The target is a bacterial polymerase beta nucleotidyltransferase domain-containing protein, and the binder is a nanobody of 114 residues. The chemical problem is a mixed surface. Two helices offer a small apolar strip (V10, A14, L60, L63), closely bordered by acids (E9, E67, D18) and by a crowd of arginines (R19, R59, R66, R70, R71). A binder has to cover the strip while giving the polar and charged groups around it suitable partners. Every structure and every binding outcome described here is a computed prediction; none has been measured in a laboratory.

Target sequence: MEPLDQAIEVIETALGTDRIRVERIILFGSRARGEEHSDSDWDLYVLVDRDLPFSHKRRLITLIKRELARRRIPNDVIIASLTRFEQFKDHPSHLAHAIAEEGIPVR

Starting nanobody sequence: QVQLVETGGGLVQPGGSLRLSCTASGFDFSKSIMTWYRQAPGKQRELVAVIMTSESNTNYTDSVRGRFTISRDNTKNMVYLQMNSLKPEDTAVYYCNVNRPNSWGQGTQVTVSS

Residues are numbered sequentially along each chain, not by an antibody scheme. The starting nanobody is the first parent sequence, and the model does not place it on the target in any one reliable way.

## Design 1: S to L at position 56 and N to V at position 59

It seems that the variant with S to L at position 56 and N to V at position 59 binds the target less strongly than the parent sequence, as predicted. The parent sequence is kept. Both residues lie in CDR2, and both mutations replace a polar side chain with an apolar one. Neither the parent nor the variant has a dependable modelled placement, so there are no contacts to explain the result, and the two mutations cannot be separated.

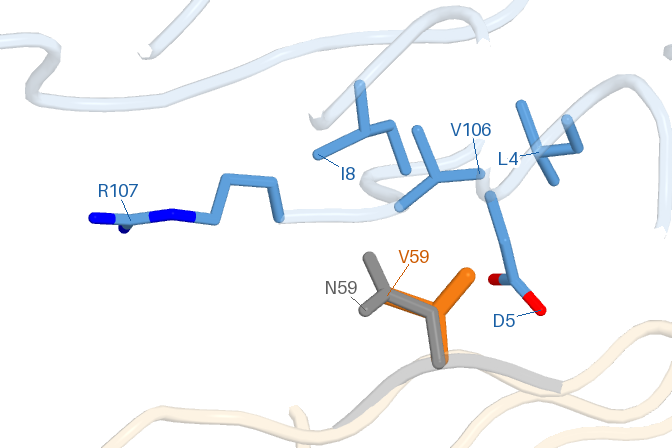
N to V at position 59, with the old binder laid onto the new pose: the old side chain is gray, the new one orange, and the target's L4, D5, I8, V106 and R107 blue. Throughout, dashed lines are the polar contacts of just the one model drawn; the text counts only contacts that most of the models share.

## Design 2: N to M at position 57 and R to Y at position 100

Note re N to M at position 57 with R to Y at position 100: the pair weakens predicted affinity for the target. The parent sequence stays as it was. Position 57 is in CDR2 and position 100 in CDR3. One mutation exchanges a polar side chain for a flexible apolar one, and the other exchanges a positive charge for an aromatic ring. The docking remains unsettled before and after, so the model offers no contact-based reason.

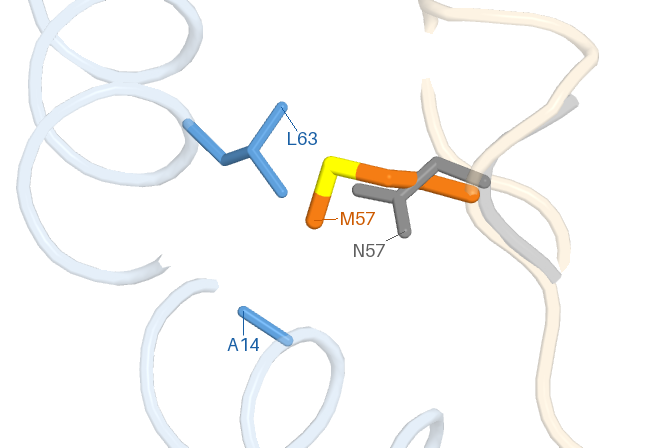
N to M at position 57, with the old binder laid onto the new pose and the target's A14 and L63 shown.

## Design 3: T to F at position 53

Taken on its own, T to F at position 53 appears to disfavor binding in the prediction. The parent sequence is retained. This CDR2 mutation trades a small side chain that can hydrogen-bond for a large aromatic one that cannot. That loss of polarity may matter, but with no reliable placement for either sequence, the contacts cannot confirm it.

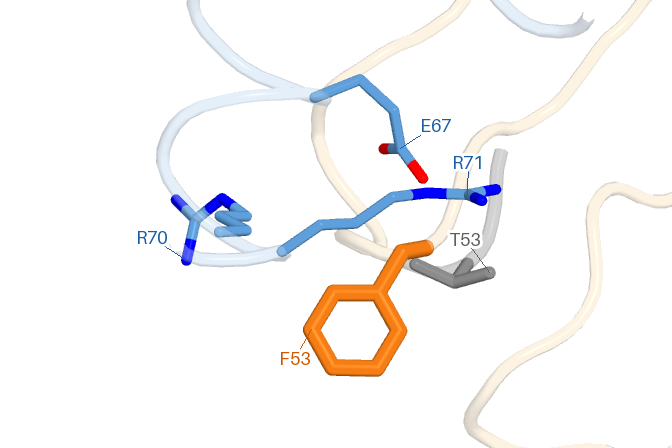
T to F at position 53, with the target's E67, R70 and R71 shown.

## Design 4: N to G at position 57 and R to T at position 100

It seems that the variant with N to G at position 57 and R to T at position 100 binds the target more strongly than the parent sequence, according to the prediction. It becomes the new parent sequence. The model now places these residues on the target: T100, in CDR3, hydrogen-bonds to the target's E9, while G57, in CDR2, only grazes L63. Threonine's small polar side chain plausibly suits the acid, but the mutations came together and their effects are not separated.

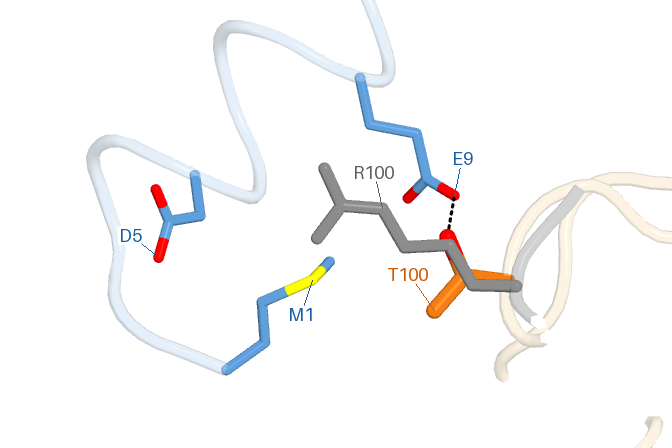
R to T at position 100, with the target's M1, D5 and E9 shown.

## Design 5: I to L at position 33

Note re I to L at position 33: it improves predicted affinity for the target. The mutation is carried forward. Position 33 is in CDR1. In the parent, I33 lies against the target's E9 and V10; L33 keeps both contacts and adds T13 and E67. Elsewhere, the binder's M52 comes to rest on V10. The two side chains are equal in size but branch differently, so the likely benefit is one of shape, with leucine covering more of the helix.

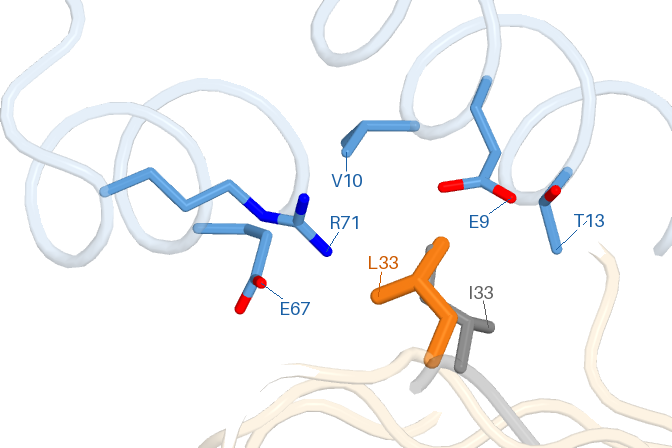
I to L at position 33, with the target's E9, V10, T13, E67 and R71 shown.

## Design 6: N to K at position 99

Taken on its own, N to K at position 99 appears to disfavor binding, on the computed ranking. The parent sequence is unchanged. In the parent, the CDR3 residue N99 touches the target's E9 and hydrogen-bonds to it. K99 still touches E9 and forms a salt bridge with E12, but the hydrogen bond is gone, as is the contact between the binder's M52 and V10. The inference is that the new charge pairing does not repay those losses.

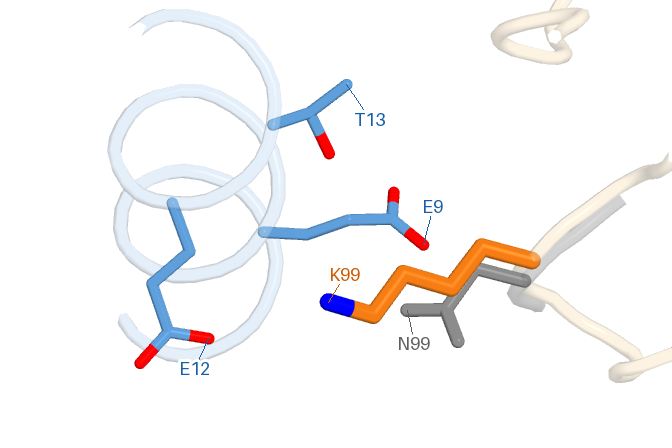
N to K at position 99, with the target's E9, E12 and T13 shown.

## Design 7: N to H at position 59

It seems that the variant with N to H at position 59 binds the target far less strongly than the parent sequence, as modelled. The parent sequence stands. In the parent, the side chain of N59, in CDR2, hydrogen-bonds to the backbone of the target's A14 and to D18 and R59, and it also rests against T17 and L63. With H59 the model loses its reliable placement altogether. Histidine is polar too, so polarity alone is evidently not enough; its bulkier ring may not fit where asparagine does.

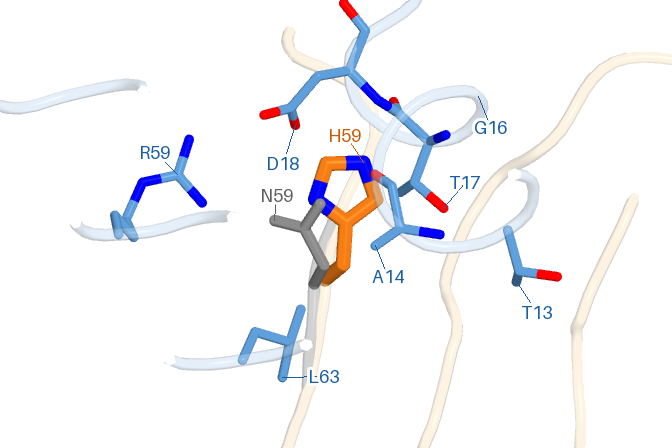
N to H at position 59, with the variant laid onto the earlier design's pose and the target's T13, A14, G16, T17, D18, R59 and L63 shown.

## Design 8: N to H at position 99

Note re N to H at position 99: it strongly weakens predicted affinity for the target. The parent sequence is kept. H99 still lies against the target's E9, but the hydrogen bond made by N99 is missing. The framework residue L47 gains a contact with G16, which does not rescue the design. Losing the polar link to E9 is a plausible cause, though it seems a small change for so large a predicted drop.

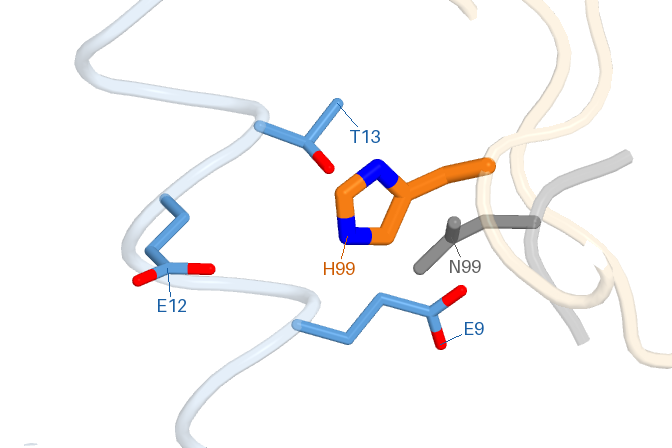
N to H at position 99, with the target's E9, E12 and T13 shown.

## Design 9: L to N at position 33 and V to L at position 50

Taken together, L to N at position 33 and V to L at position 50 appear to disfavor binding strongly in the prediction. The parent sequence does not change. In the parent, L33 covers the target's E9, V10, T13 and E67, and V50, in CDR2, sits against T13 and T17. The variant has no trustworthy placement. Putting a polar asparagine where an apolar side chain meets V10 is a reasonable suspect, but the added bulk at position 50 could also contribute.

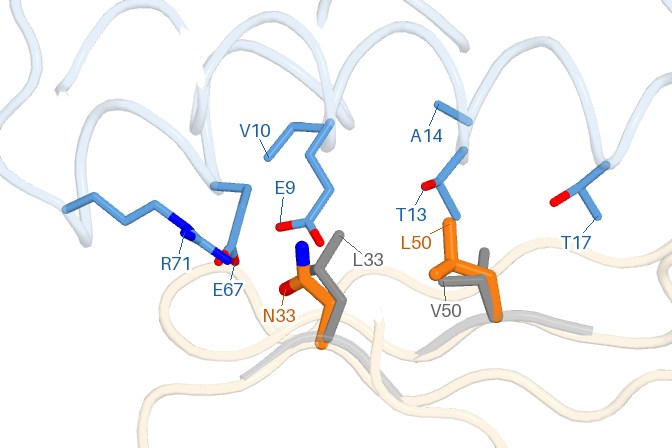
L to N at position 33 and V to L at position 50, with the variant laid onto the earlier design's pose and the target's E9, V10, T13, A14, T17, E67 and R71 shown.

## Design 10: T to R at position 53

It seems that the variant with T to R at position 53 binds the target far less strongly than the parent sequence, by prediction. The parent sequence remains in place. In the parent, T53 rests against the target's E67, hydrogen-bonds to it through both backbone and side chain, and also hydrogen-bonds to R70. With R53 the modelled docking is no longer reliable. Arginine is much larger and brings a positive charge close to R70, which probably outweighs any attraction to E67.

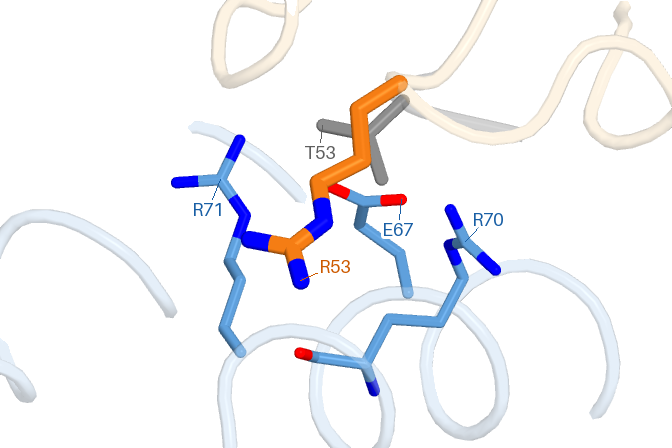
T to R at position 53, with the variant laid onto the earlier design's pose and the target's E67, R70 and R71 shown.

## Design 11: G to L at position 57

Note re G to L at position 57: it improves predicted affinity for the target. The variant becomes the parent sequence. G57 has no side chain to offer and only skims the target's L63. L57 lies firmly against L63 and also reaches R66 and E67, while L33 gives up its contact with E67. The likely gain is apolar surface set against L63.

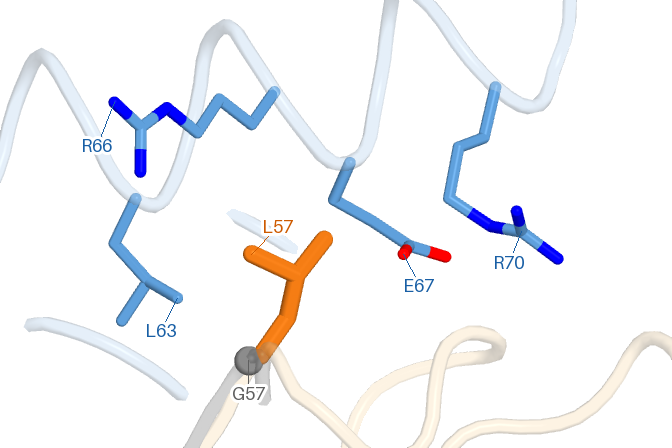
G to L at position 57, with the target's L63, R66, E67 and R70 shown.

## Design 12: E to P at position 55 and T to R at position 100

Taken together, E to P at position 55 and T to R at position 100 appear to disfavor binding in the prediction. The parent sequence is held. Position 55, in CDR2, has no lasting contact with the target before or after. At position 100, threonine touches the target's M1 and hydrogen-bonds to E9; arginine touches both residues but makes no hydrogen bond. T53 also loses its hydrogen bond to R70. These lost polar contacts fit the outcome, but the share of each mutation is unknown.

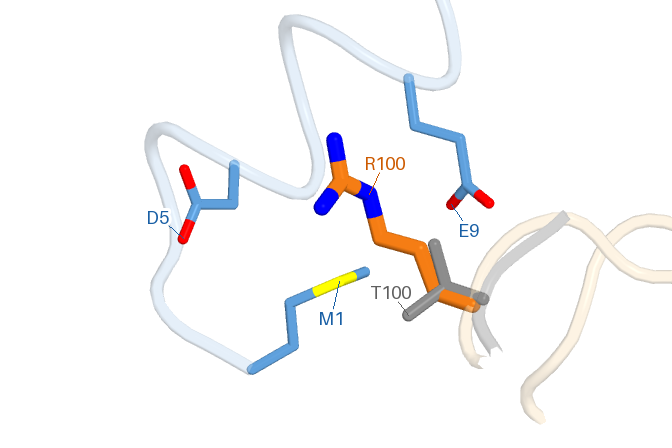
T to R at position 100, with the target's M1, D5 and E9 shown.

## Design 13: T to S at position 58 and T to V at position 100

It seems that the variant with T to S at position 58 and T to V at position 100 binds the target far less strongly than the parent sequence, as computed. The parent sequence is not replaced. Position 58, in CDR2, makes only a marginal contact with the target's L63 in either form. V100 keeps the contact with M1 but loses the hydrogen bond to E9. Valine is close to threonine in size but has no hydroxyl group, so the missing polar contact is the likelier reason, although the mutations were not tested apart.

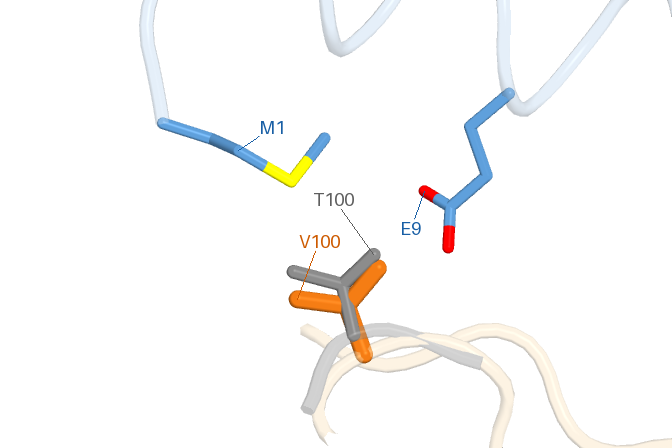
T to V at position 100, with the target's M1 and E9 shown.

## Design 14: L to I at position 33

Note re L to I at position 33: it strongly weakens predicted affinity for the target. The parent sequence keeps its leucine. Both L33 and I33 lie against the target's E9, V10 and T13, so the listed contacts do not explain the drop. The direction agrees with the earlier exchange of isoleucine for leucine here, and a subtle difference in shape remains a possible cause.

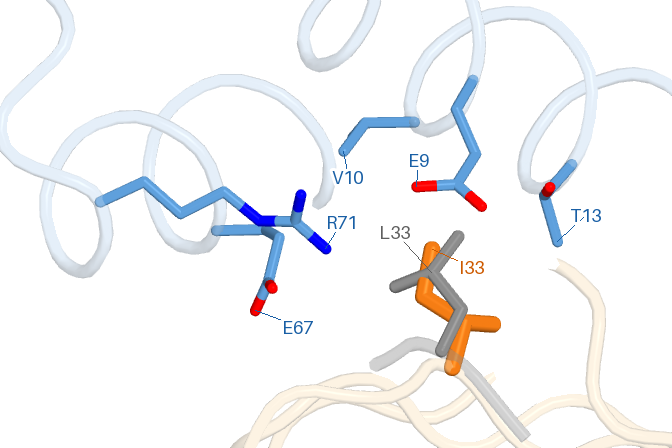
L to I at position 33, with the target's E9, V10, T13, E67 and R71 shown.

## Design 15: M to F at position 52 and N to G at position 99

Taken together, M to F at position 52 and N to G at position 99 appear to favor binding in the prediction. Both are carried forward in a new parent sequence. F52, in CDR2, covers the same target residues as M52 did: V10, A14, L63 and E67. At position 99 the hydrogen bond to E9 disappears, and glycine makes only a fleeting contact there. The framework residue E46 gains a contact with R19. An aromatic ring suits an apolar strip, which may help, but the pair does not show which mutation is responsible.

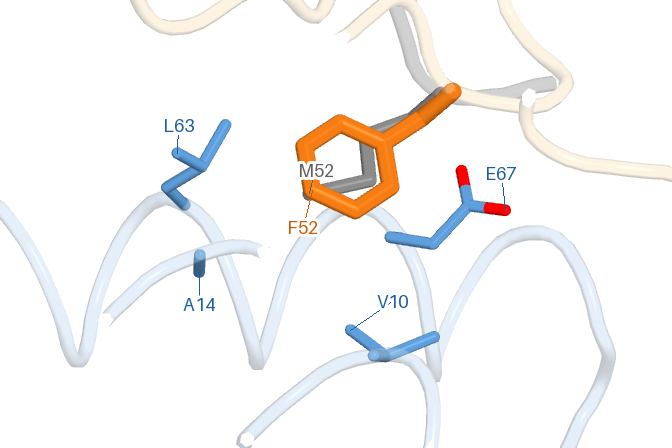
M to F at position 52, with the target's V10, A14, L63 and E67 shown.

## Design 16: S to D at position 56 and N to F at position 59

It seems that the variant with S to D at position 56 and N to F at position 59 binds the target far less strongly than the parent sequence, in the model's estimate. The parent sequence is preserved. S56 has no lasting contact with the target, whereas N59 hydrogen-bonds to the backbone of A14 and to D18 and R59, and rests against T17 and L63. The variant has no dependable placement. Phenylalanine cannot replace the side-chain hydrogen bonds, a probable reason, though the new charge at position 56 is not ruled out.

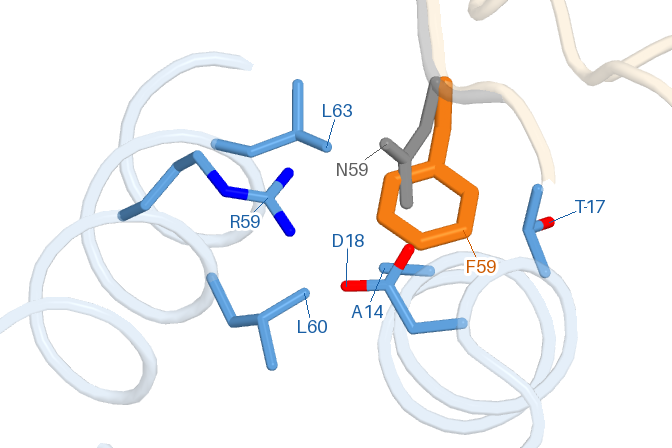
N to F at position 59, with the variant laid onto the earlier design's pose and the target's A14, T17, D18, R59, L60 and L63 shown.

## Design 17: L to Y at position 57

Taken on its own, L to Y at position 57 appears to disfavor binding strongly in the prediction. The parent sequence is unaltered. L57 lies against the target's L63, R66 and E67; with Y57 the model no longer finds a reliable placement. Tyrosine is larger and carries a polar hydroxyl group, so it may be a poor fit for the space that leucine fills.

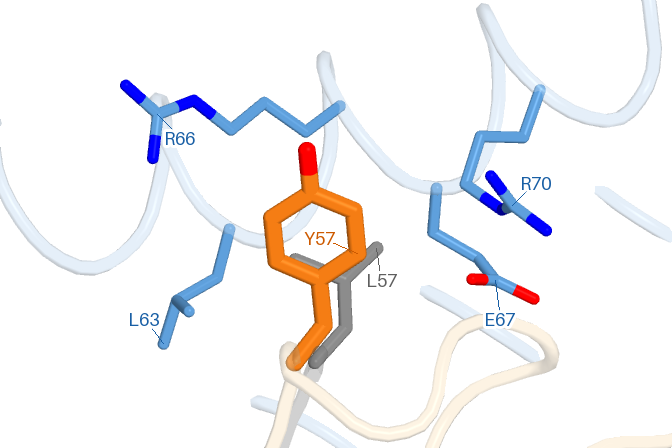
L to Y at position 57, with the target's L63, R66, E67 and R70 shown.

## The final design and what this target wants

The best design is the parent sequence left after the last trial. It differs from the starting nanobody by I to L at position 33, M to F at 52, N to L at 57, N to G at 99 and R to T at 100. It is predicted to bind far more strongly than the start, and the model now places it reliably.

Final nanobody sequence: QVQLVETGGGLVQPGGSLRLSCTASGFDFSKSLMTWYRQAPGKQRELVAVIFTSESLTNYTDSVRGRFTISRDNTKNMVYLQMNSLKPEDTAVYYCNVGTPNSWGQGTQVTVSS

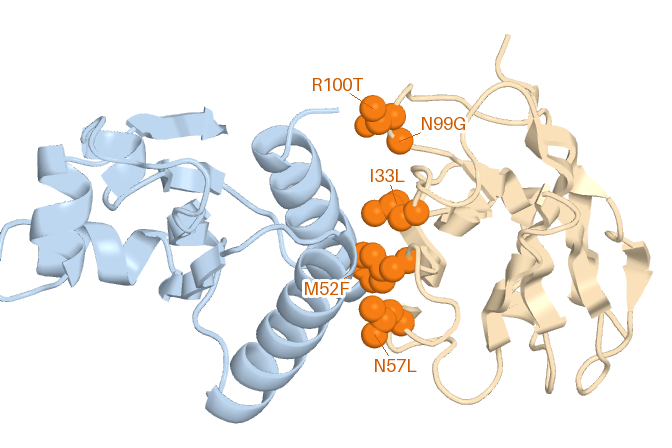
The whole final complex, with the target pale blue, the binder pale orange, and the side chains that differ from the start shown as orange spheres.

The predictions favor a binder that covers the apolar strip with well-shaped apolar side chains and meets its polar rim with small, precise ones. CDR2 carries most of the interface. Position 52 wants a large apolar side chain over V10, A14 and L63; phenylalanine is favored, with the doubt that it arrived alongside another mutation. Position 57 favors leucine against L63 over both glycine and tyrosine. Position 33, in CDR1, favors leucine over isoleucine in both directions tested, and asparagine fared badly there in a pair.

Position 59 wants asparagine, whose side chain bonds to A14's backbone, D18 and R59. Histidine alone is predicted to be very harmful, and valine and phenylalanine each failed in pairs. Position 53 wants a small hydrogen-bonding residue: threonine serves E67 and R70, while phenylalanine and arginine both fared worse. Position 100, in CDR3, appears to want threonine, which touches M1 and bonds to E9; tyrosine, arginine and valine all lost ground, but always with a second mutation present.

Position 99 is less settled. Lysine and histidine are disfavored, while glycine is tolerated at least alongside phenylalanine at 52, even without the hydrogen bond to E9. In the framework, E46 pairs with R19 and R65 with D18, which suggests keeping these charges, although neither was varied.

What to avoid, on these predictions, is bulk or charge in place of the small polar residues at 53 and 59, and the assumption that a new salt bridge or a similar list of contacts guarantees stronger binding.